Client: How does a nanobody hold on to a site where a strand's polar backbone lies beside the greasy side chains of a helix? My target is the tRNA threonylcarbamoyladenosine biosynthesis protein TsaE from Phycisphaerae.

Target sequence: MTLQIISQSLAETLSLGRRIGELARPGQVMALNGPLGAGKTQLVRGIAAGAGVADVSLVSSPTYVLLNIYEKSQHIAAAKTVYHLDAYRIASADQFAAAGFEELIEQDGLVVLEWAARVPELLPADVLTITGEVTGPQSRDWLLTAQGEHSQQLLMQLMSA

Starting nanobody: QVQLVESGGGLVQAGGSLRLSCAASGYTSSILIVGWFRQAPGKEREGVAAMNAGGTLFLYADSVKGRFTISRDKGKNTVYLQMDSLKPEDTATYYCAAATKPGGVDDMDHWGQGTQVTVSS

Co-folded model of the target and the binder:
Amino acid sequence: MTLQIISQSLAETLSLGRRIGELARPGQVMALNGPLGAGKTQLVRGIAAGAGVADVSLVSSPTYVLLNIYEKSQHIAAAKTVYHLDAYRIASADQFAAAGFEELIEQDGLVVLEWAARVPELLPADVLTITGEVTGPQSRDWLLTAQGEHSQQLLMQLMSA
Amino acid sequence: QVQLVESGGGLVQAGGSLRLSCAASGYTSSILIVGWFRQAPGKEREGVAAMNAGGTLFLYADSVKGRFTISRDKGKNTVYLQMDSLKPEDTATYYCAAATKPGGVDDMDHWGQGTQVTVSS
């Protein structure tokens, strides 16, 4: 199943992220693709908000640090930690594995991997792929493709909103 | 109460195009999701395409992505399925469906009568 989502503003991109973060089960892996300026980091800020991350102001691009961890709130029982990774500067899948990616996908948090097309061999069978396209100064098209049962269920739940 | 009536089905050669229409009437403001499903003989009914009332969410089956487009008119009382590059495996009865309650495409509560699409090789 493929879901196309039209966003006309930053606020709509943040709202989409919030819905994804609310609906994603613990252990959900998301592959986030698109050019620079597509709004990927803003979408992750929304996801962190919906997941119940304690401080969403900490969401930033992990391009230079590889991994950002946004800790779940201790005051929200259903909160999920968000692991935010970026493969933009990674030379190979082996370098990324050495950074501990495989251990992260076994955690009960949410994994968001930016520039995932650079390391497609590392993605699990159950993955939600999110591709952003710039369609105007404030407008974006988000293309969501689900592989696996849980990612398909998340995609179907997004239509109910 | 919502009523849905499909039209535009027919016989077409492979590679051809058809445009299905779904006219909605009744309490159409209650529609949250509208979509197209299909059922080939001897197969389970499957979702083809769906959209939300606001025109911001569009869902496609992988088998039709890039070939089929769901849309609606400005009045939002008619929903279309543009089917391009048709294949023999697209042969089925096509149903328009709507959800008037939260629950997604798995909880369609209003259905049309169906229109036949036959794609010859």

Consultant: It has to satisfy backbone hydrogen bonds while fitting nonpolar surfaces together. All structures and outcomes here are computed, with nothing measured at the bench. Numbering runs sequentially along each chain, without an antibody scheme.

At the start, binder Thr56, Phe58 and Tyr60 pair backbone to backbone with target Ile6, Gln4 and Thr2. Binder Ile33, Leu57 and Leu59 gather around target Met159 on the helix, and binder Val105 rests on target Met156. Each mutant is compared with its parent, the best design so far.

Client: What happens with G55L and G103Y?

Consultant: The pair is predicted to be severely damaging. In the parent, CDR2 Gly55 only grazes target Ile6, and CDR3 Gly103 grazes target Ser160. The mutant has no reliable pose. Replacing glycine adds bulk and restricts the backbone, but either change could be responsible.

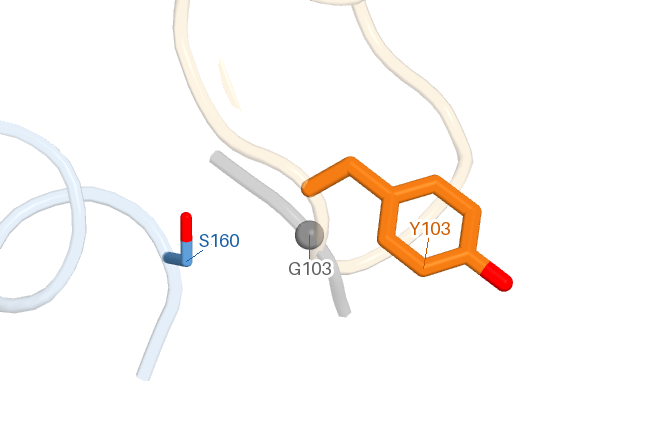
G103Y near target Ser160, with the old side chain gray, the new one orange and target residues blue. Here and below, any dashes link polar atoms that lie close in one sampled model; the description keeps to bonds found in a majority of the models.

Client: And D106N?

Consultant: It outperforms the parent in silico by a wide margin and becomes the new parent. This CDR3 residue only brushes target Met156, as either Asp or Asn, but binder Leu59 now packs against that methionine too. Removing a negative charge beside a nonpolar patch may let the surfaces settle together.

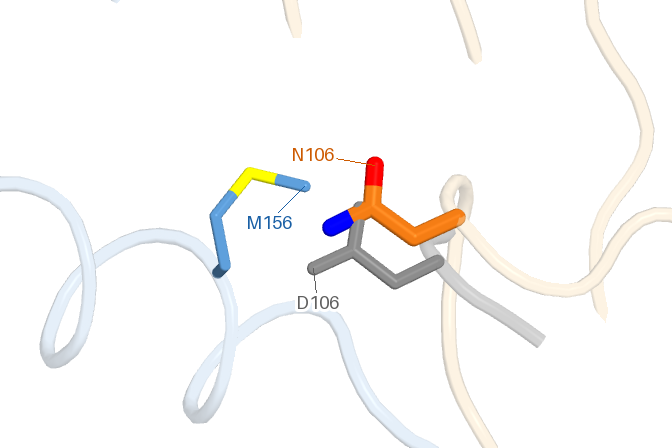
D106N with target Met156.

Client: What about F58L with L59I?

Consultant: The calculation strongly disfavors them, and no dependable pose emerges. In the parent's CDR2, Phe58 lies across target Gln4 and Ile6, while Leu59 reaches target Met1, Leu3, Met156 and Met159. Both replacements are hydrophobic, so I infer that shape matters in at least one of these positions.

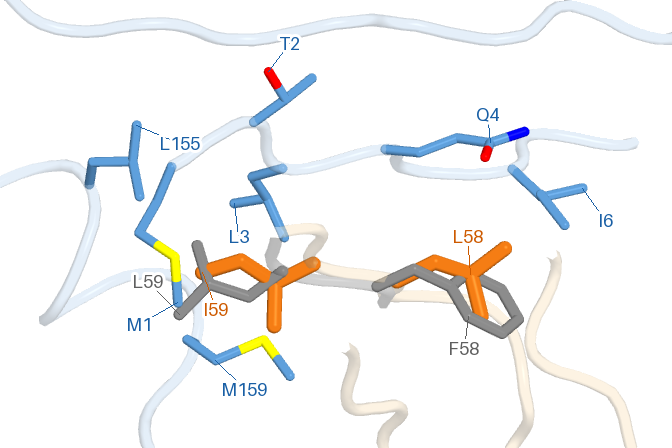
F58L and L59I with target Met1, Leu3, Gln4, Ile6 and Met159.

Client: How do L57I and F58Y fare?

Consultant: Their predicted effect is sharply negative. In CDR2, Ile57 keeps leucine's contacts with target Ile5 and Met159 and adds Leu3. Tyr58 retains the backbone bond to target Gln4 but packs only on Ile6, and binder Leu59 loses target Met159. The earlier branch point or the added hydroxyl may disturb the fit, despite the new contact.

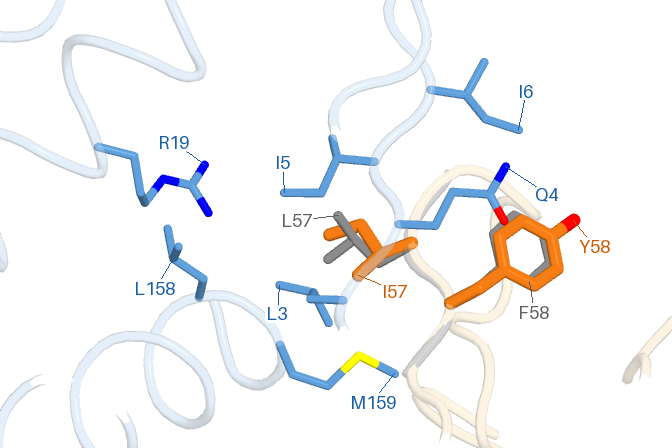
L57I and F58Y with target Leu3, Gln4, Ile5, Ile6 and Met159.

Client: Suppose we take L57F and G104Y?

Consultant: That mutant plainly underperforms in silico. Phe57 adds target Leu3 and Leu158 to the contacts leucine makes. In CDR3, Gly104 skims target Ser160, whereas Tyr104 lies against Met156 and Gln157. Meanwhile, binder Phe58 stops packing on target Gln4, so one of the new rings may gain its contacts at the expense of the fit along the strand.

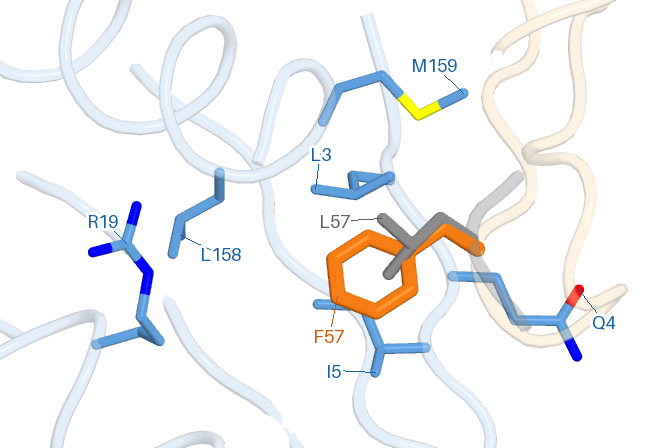
L57F with target Leu3, Ile5, Leu158 and Met159.

Client: And L57M?

Consultant: This change is predicted to be advantageous, and it is carried forward. Met57 sits against target Ile5 and Met159 just as leucine does, so the contacts don't explain the gain. Its flexible, unbranched side chain may adapt more easily to the space between strand and helix.

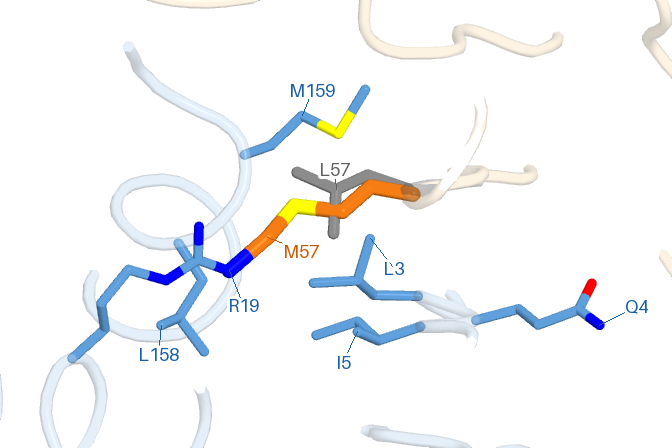
L57M with target Ile5 and Met159.

Client: What do I33L and A99L do?

Consultant: The calculation favors the pair, and both join the parent. In CDR1, Ile33 packs on target Met159, whereas Leu33 packs on Ala161, the end of the target chain. In CDR3, Ala99 has no consistent partner, and Leu99 lightly touches Ala161. Binder Gly103 also gains a backbone hydrogen bond to that residue. The two loops seem to secure the target's tail, though neither change can take the credit alone.

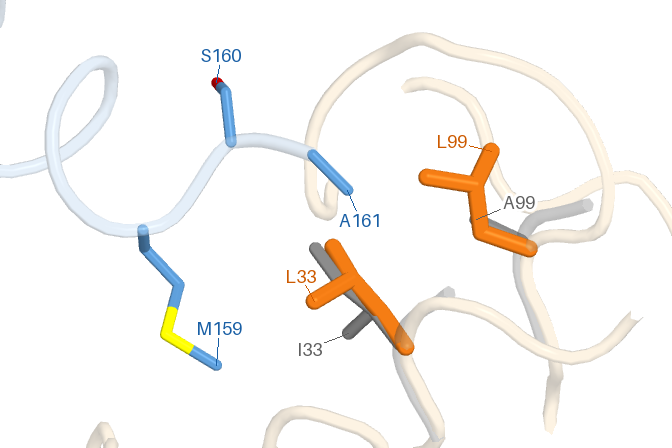
I33L and A99L with target Met159, Ser160 and Ala161.

Client: How about A50R and G55Q?

Consultant: They fall far below the parent in silico. In CDR2, Ala50 just reaches target Met159, and Arg50 brushes Met1, Met156 and Met159. Position 55 still only grazes target Ile6. Binder Val105 gains packing on target Met156, but binder Leu33 loses Ala161. I suspect the large, charged arginine among methionines, although it isn't isolated here.

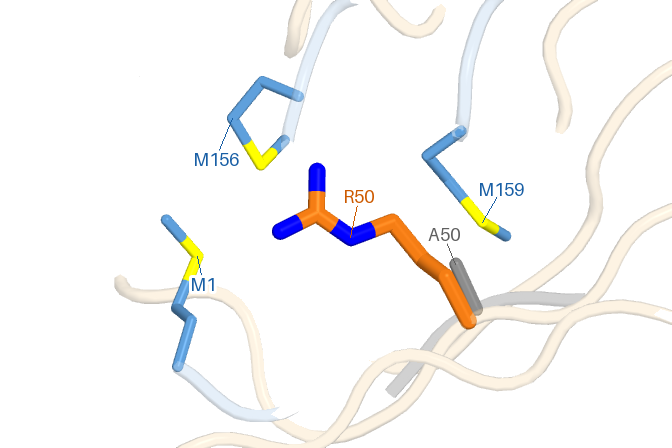
A50R with target Met1, Met156 and Met159.

Client: What comes of L59Y with G104S?

Consultant: The predicted effect is strongly negative. Tyr59 keeps target Met1 but gives up Leu3, Met156 and Met159. Ser104 packs on target Ser160, which glycine only skims, and binder Met57 picks up target Leu3, but binder Phe58 loses its packing on Gln4. The ring probably cannot fit where leucine bridges strand and helix, though the serine may contribute.

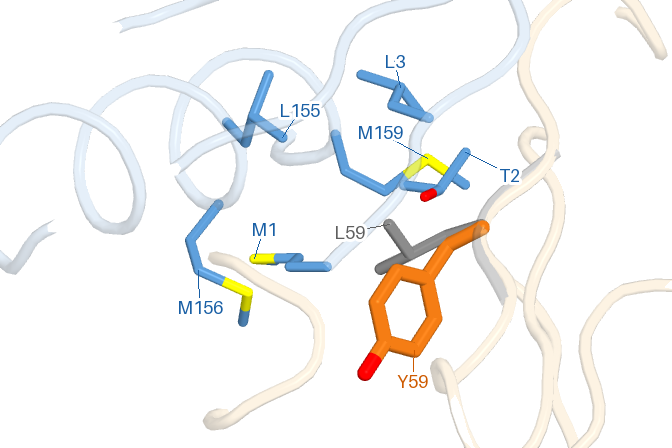
L59Y with target Met1, Leu3, Met156 and Met159.

Client: And L59K by itself?

Consultant: It is heavily disfavored by the calculation. Lys59 likewise holds only target Met1 and loses Leu3, Met156 and Met159. This time the cost belongs to position 59 alone, presumably because a charged amine is poorly suited to the nonpolar hollow that leucine fills.

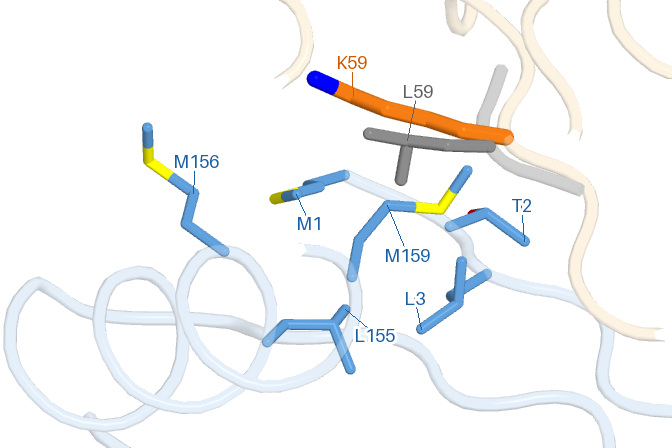
L59K with target Met1, Leu3, Met156 and Met159.

Client: What does L32M do?

Consultant: It is predicted to be tolerated, with no real gain, so the parent keeps leucine. Either side chain at this CDR1 position rests on target Ala161. A contact with such a small residue may ask for little beyond a nonpolar surface.

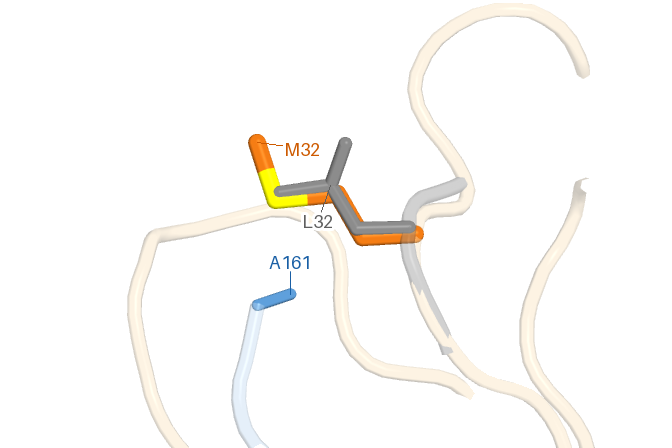
L32M with target Ala161.

Client: What about T56N together with M57L?

Consultant: The predicted effect is neutral, and the parent stays. Asn56 keeps threonine's hydrogen bond to target Ile6, which runs through the backbone, and Leu57 covers target Ile5 and Met159 as methionine does. Since methionine is favored in the earlier comparison, either asparagine offsets its loss or the preference is weaker in this parent.

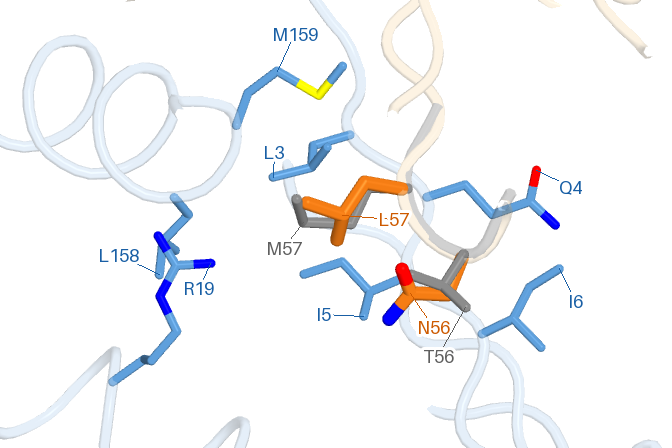
T56N and M57L with target Ile5, Ile6 and Met159.

Client: And N52P with T56G?

Consultant: This combination is predicted to be highly damaging, and it yields no trustworthy pose. In the parent's CDR2, Asn52 lightly touches target Met159 and Thr56 pairs with target Ile6. Proline constrains a backbone and glycine loosens it, so either might deform the loop that presents the pairing strand.

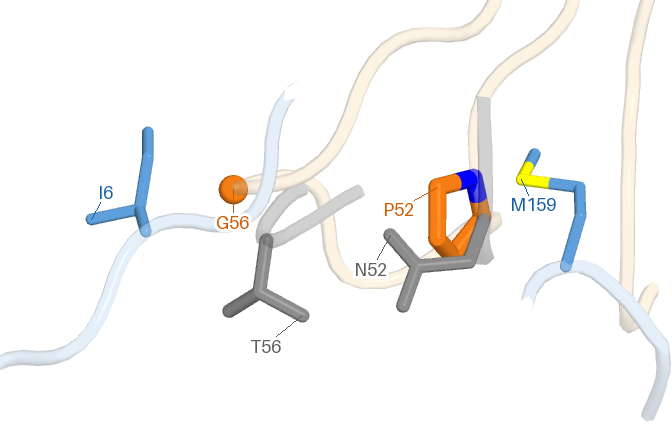
N52P and T56G with target Ile6 and Met159, the mutant laid onto the parent's pose.

Client: How do G103M and G104N behave?

Consultant: They underperform badly in silico. The backbone bond from binder Gly103 to target Ala161 disappears, as does Gly104's light touch on Ser160, and neither replacement finds a steady partner. This stretch of CDR3 may need glycine's small size or backbone freedom to approach the tail.

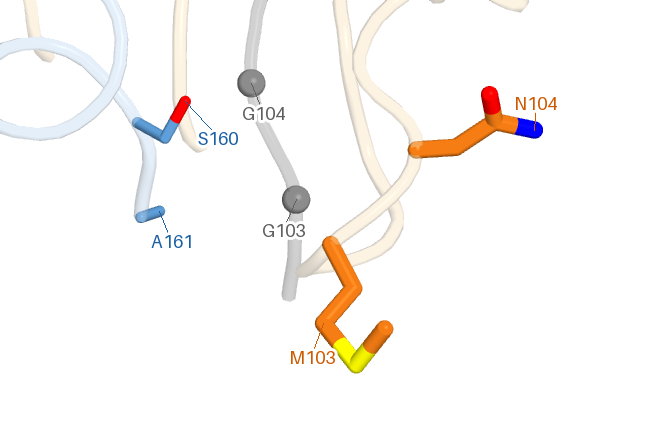
G103M and G104N with target Ser160 and Ala161.

Client: What happens with N52Y?

Consultant: The calculation disfavors it by a large margin and gives no reliable pose. Although binder Asn52 hardly touches target Met159, changing it alone is enough to upset the prediction. It may support the shape of CDR2, or occupy a space too tight for a ring.

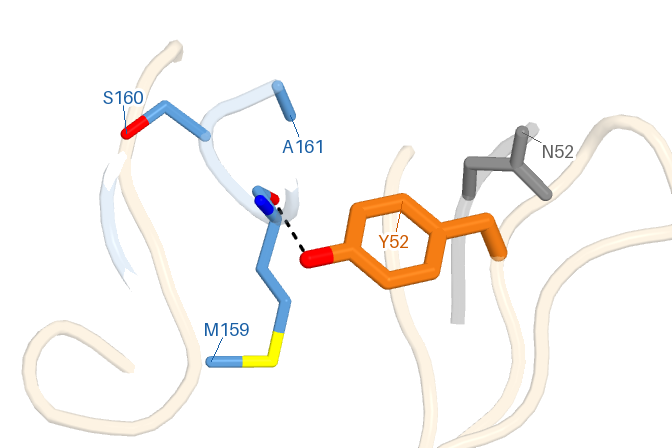
N52Y with target Met159, Ser160 and Ala161.

Client: And G55D?

Consultant: It performs about the same as the parent in silico and isn't adopted. Binder Asp55 only grazes target Ile6, as glycine does. Its charge probably remains in solvent at the rim of the interface.

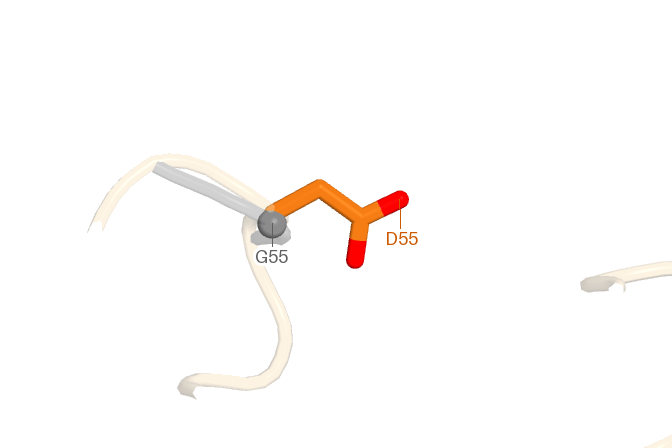
G55D, with no target residue near enough to be drawn.

Client: What is the prediction for L33K?

Consultant: The effect is steeply negative. Lys33 hydrogen-bonds to the backbone of target Met159 and Ser160 and packs on both, while binder Val105 gains Met159. However, position 33 leaves target Ala161, and binder Leu32 and Gly103 lose their hold on it too. The new polar bonds apparently don't repay that loss and the cost of bringing a charge into the interface.

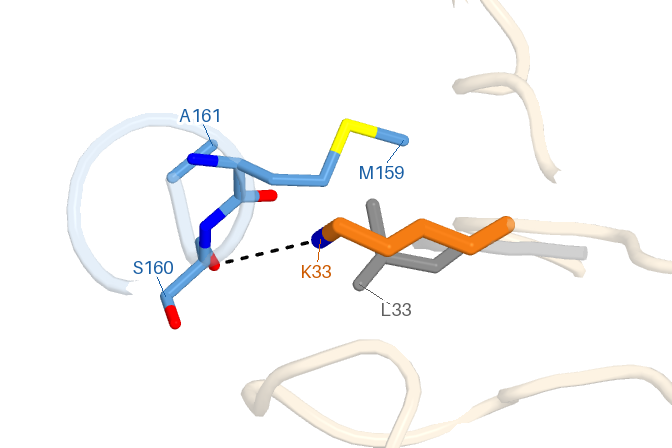
L33K with target Met159, Ser160 and Ala161.

Client: And G55I?

Consultant: It is predicted to be tolerated without benefit, so glycine stays. Binder Ile55 makes the same faint contact with target Ile6. With both aspartate and isoleucine accepted here, the earlier losses involving position 55 more likely come from G103Y and A50R.

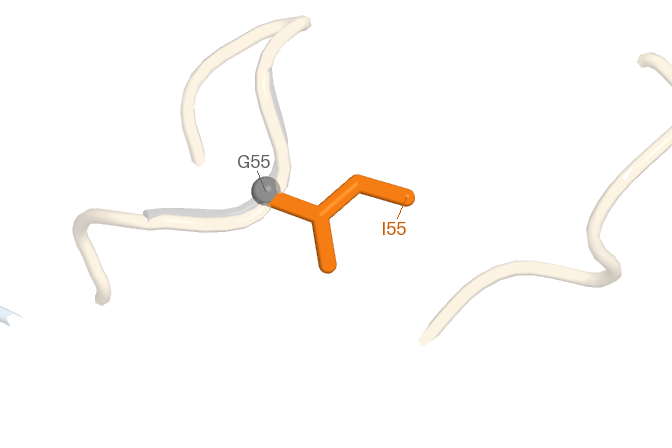
G55I, with no target residue within drawing range.

Client: Which design comes out best overall?

Consultant: The one carrying I33L, L57M, A99L and D106N. It far outperforms the starting nanobody in silico, and its interface is modelled with confidence.

Final sequence: QVQLVESGGGLVQAGGSLRLSCAASGYTSSILLVGWFRQAPGKEREGVAAMNAGGTMFLYADSVKGRFTISRDKGKNTVYLQMDSLKPEDTATYYCAALTKPGGVNDMDHWGQGTQVTVSS

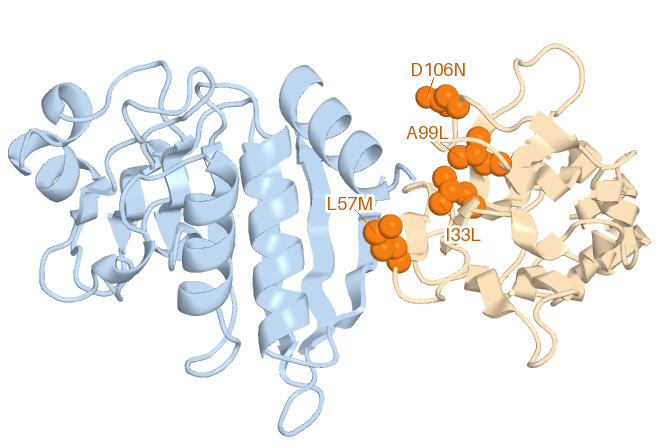
The whole final complex, with the target pale blue, the binder pale orange and side chains that differ from the start as orange spheres.

Client: So what does this target want from a binder?

Consultant: The predictions favor backbone pairing from binder positions 56, 58 and 60 to target Ile6, Gln4 and Thr2, flanked by binder Asp62 bonding to target Met1 and binder Lys65 resting on target Thr2. Over that pairing they favor well-fitted nonpolar side chains: methionine or leucine at 57 against target Ile5 and Met159, phenylalanine at 58 across Gln4 and Ile6, and leucine at 59 joining Met1 and Leu3 to Met156 and Met159.

At target Ala161, they favor leucine or methionine at binder position 32, the Leu33 and Leu99 combination, and a backbone bond from Gly103. Neutral asparagine is preferred to aspartate at 106, while position 55 accepts quite different side chains.

The calculations argue against lysine at 33 or 59, tyrosine at 52, and probably arginine at 50. Replacing Phe58, Gly103 or Gly104 also looks risky, though that evidence comes only from paired changes. Extra contacts are a poor guide here when they come at the cost of the existing fit against the strand, helix or tail.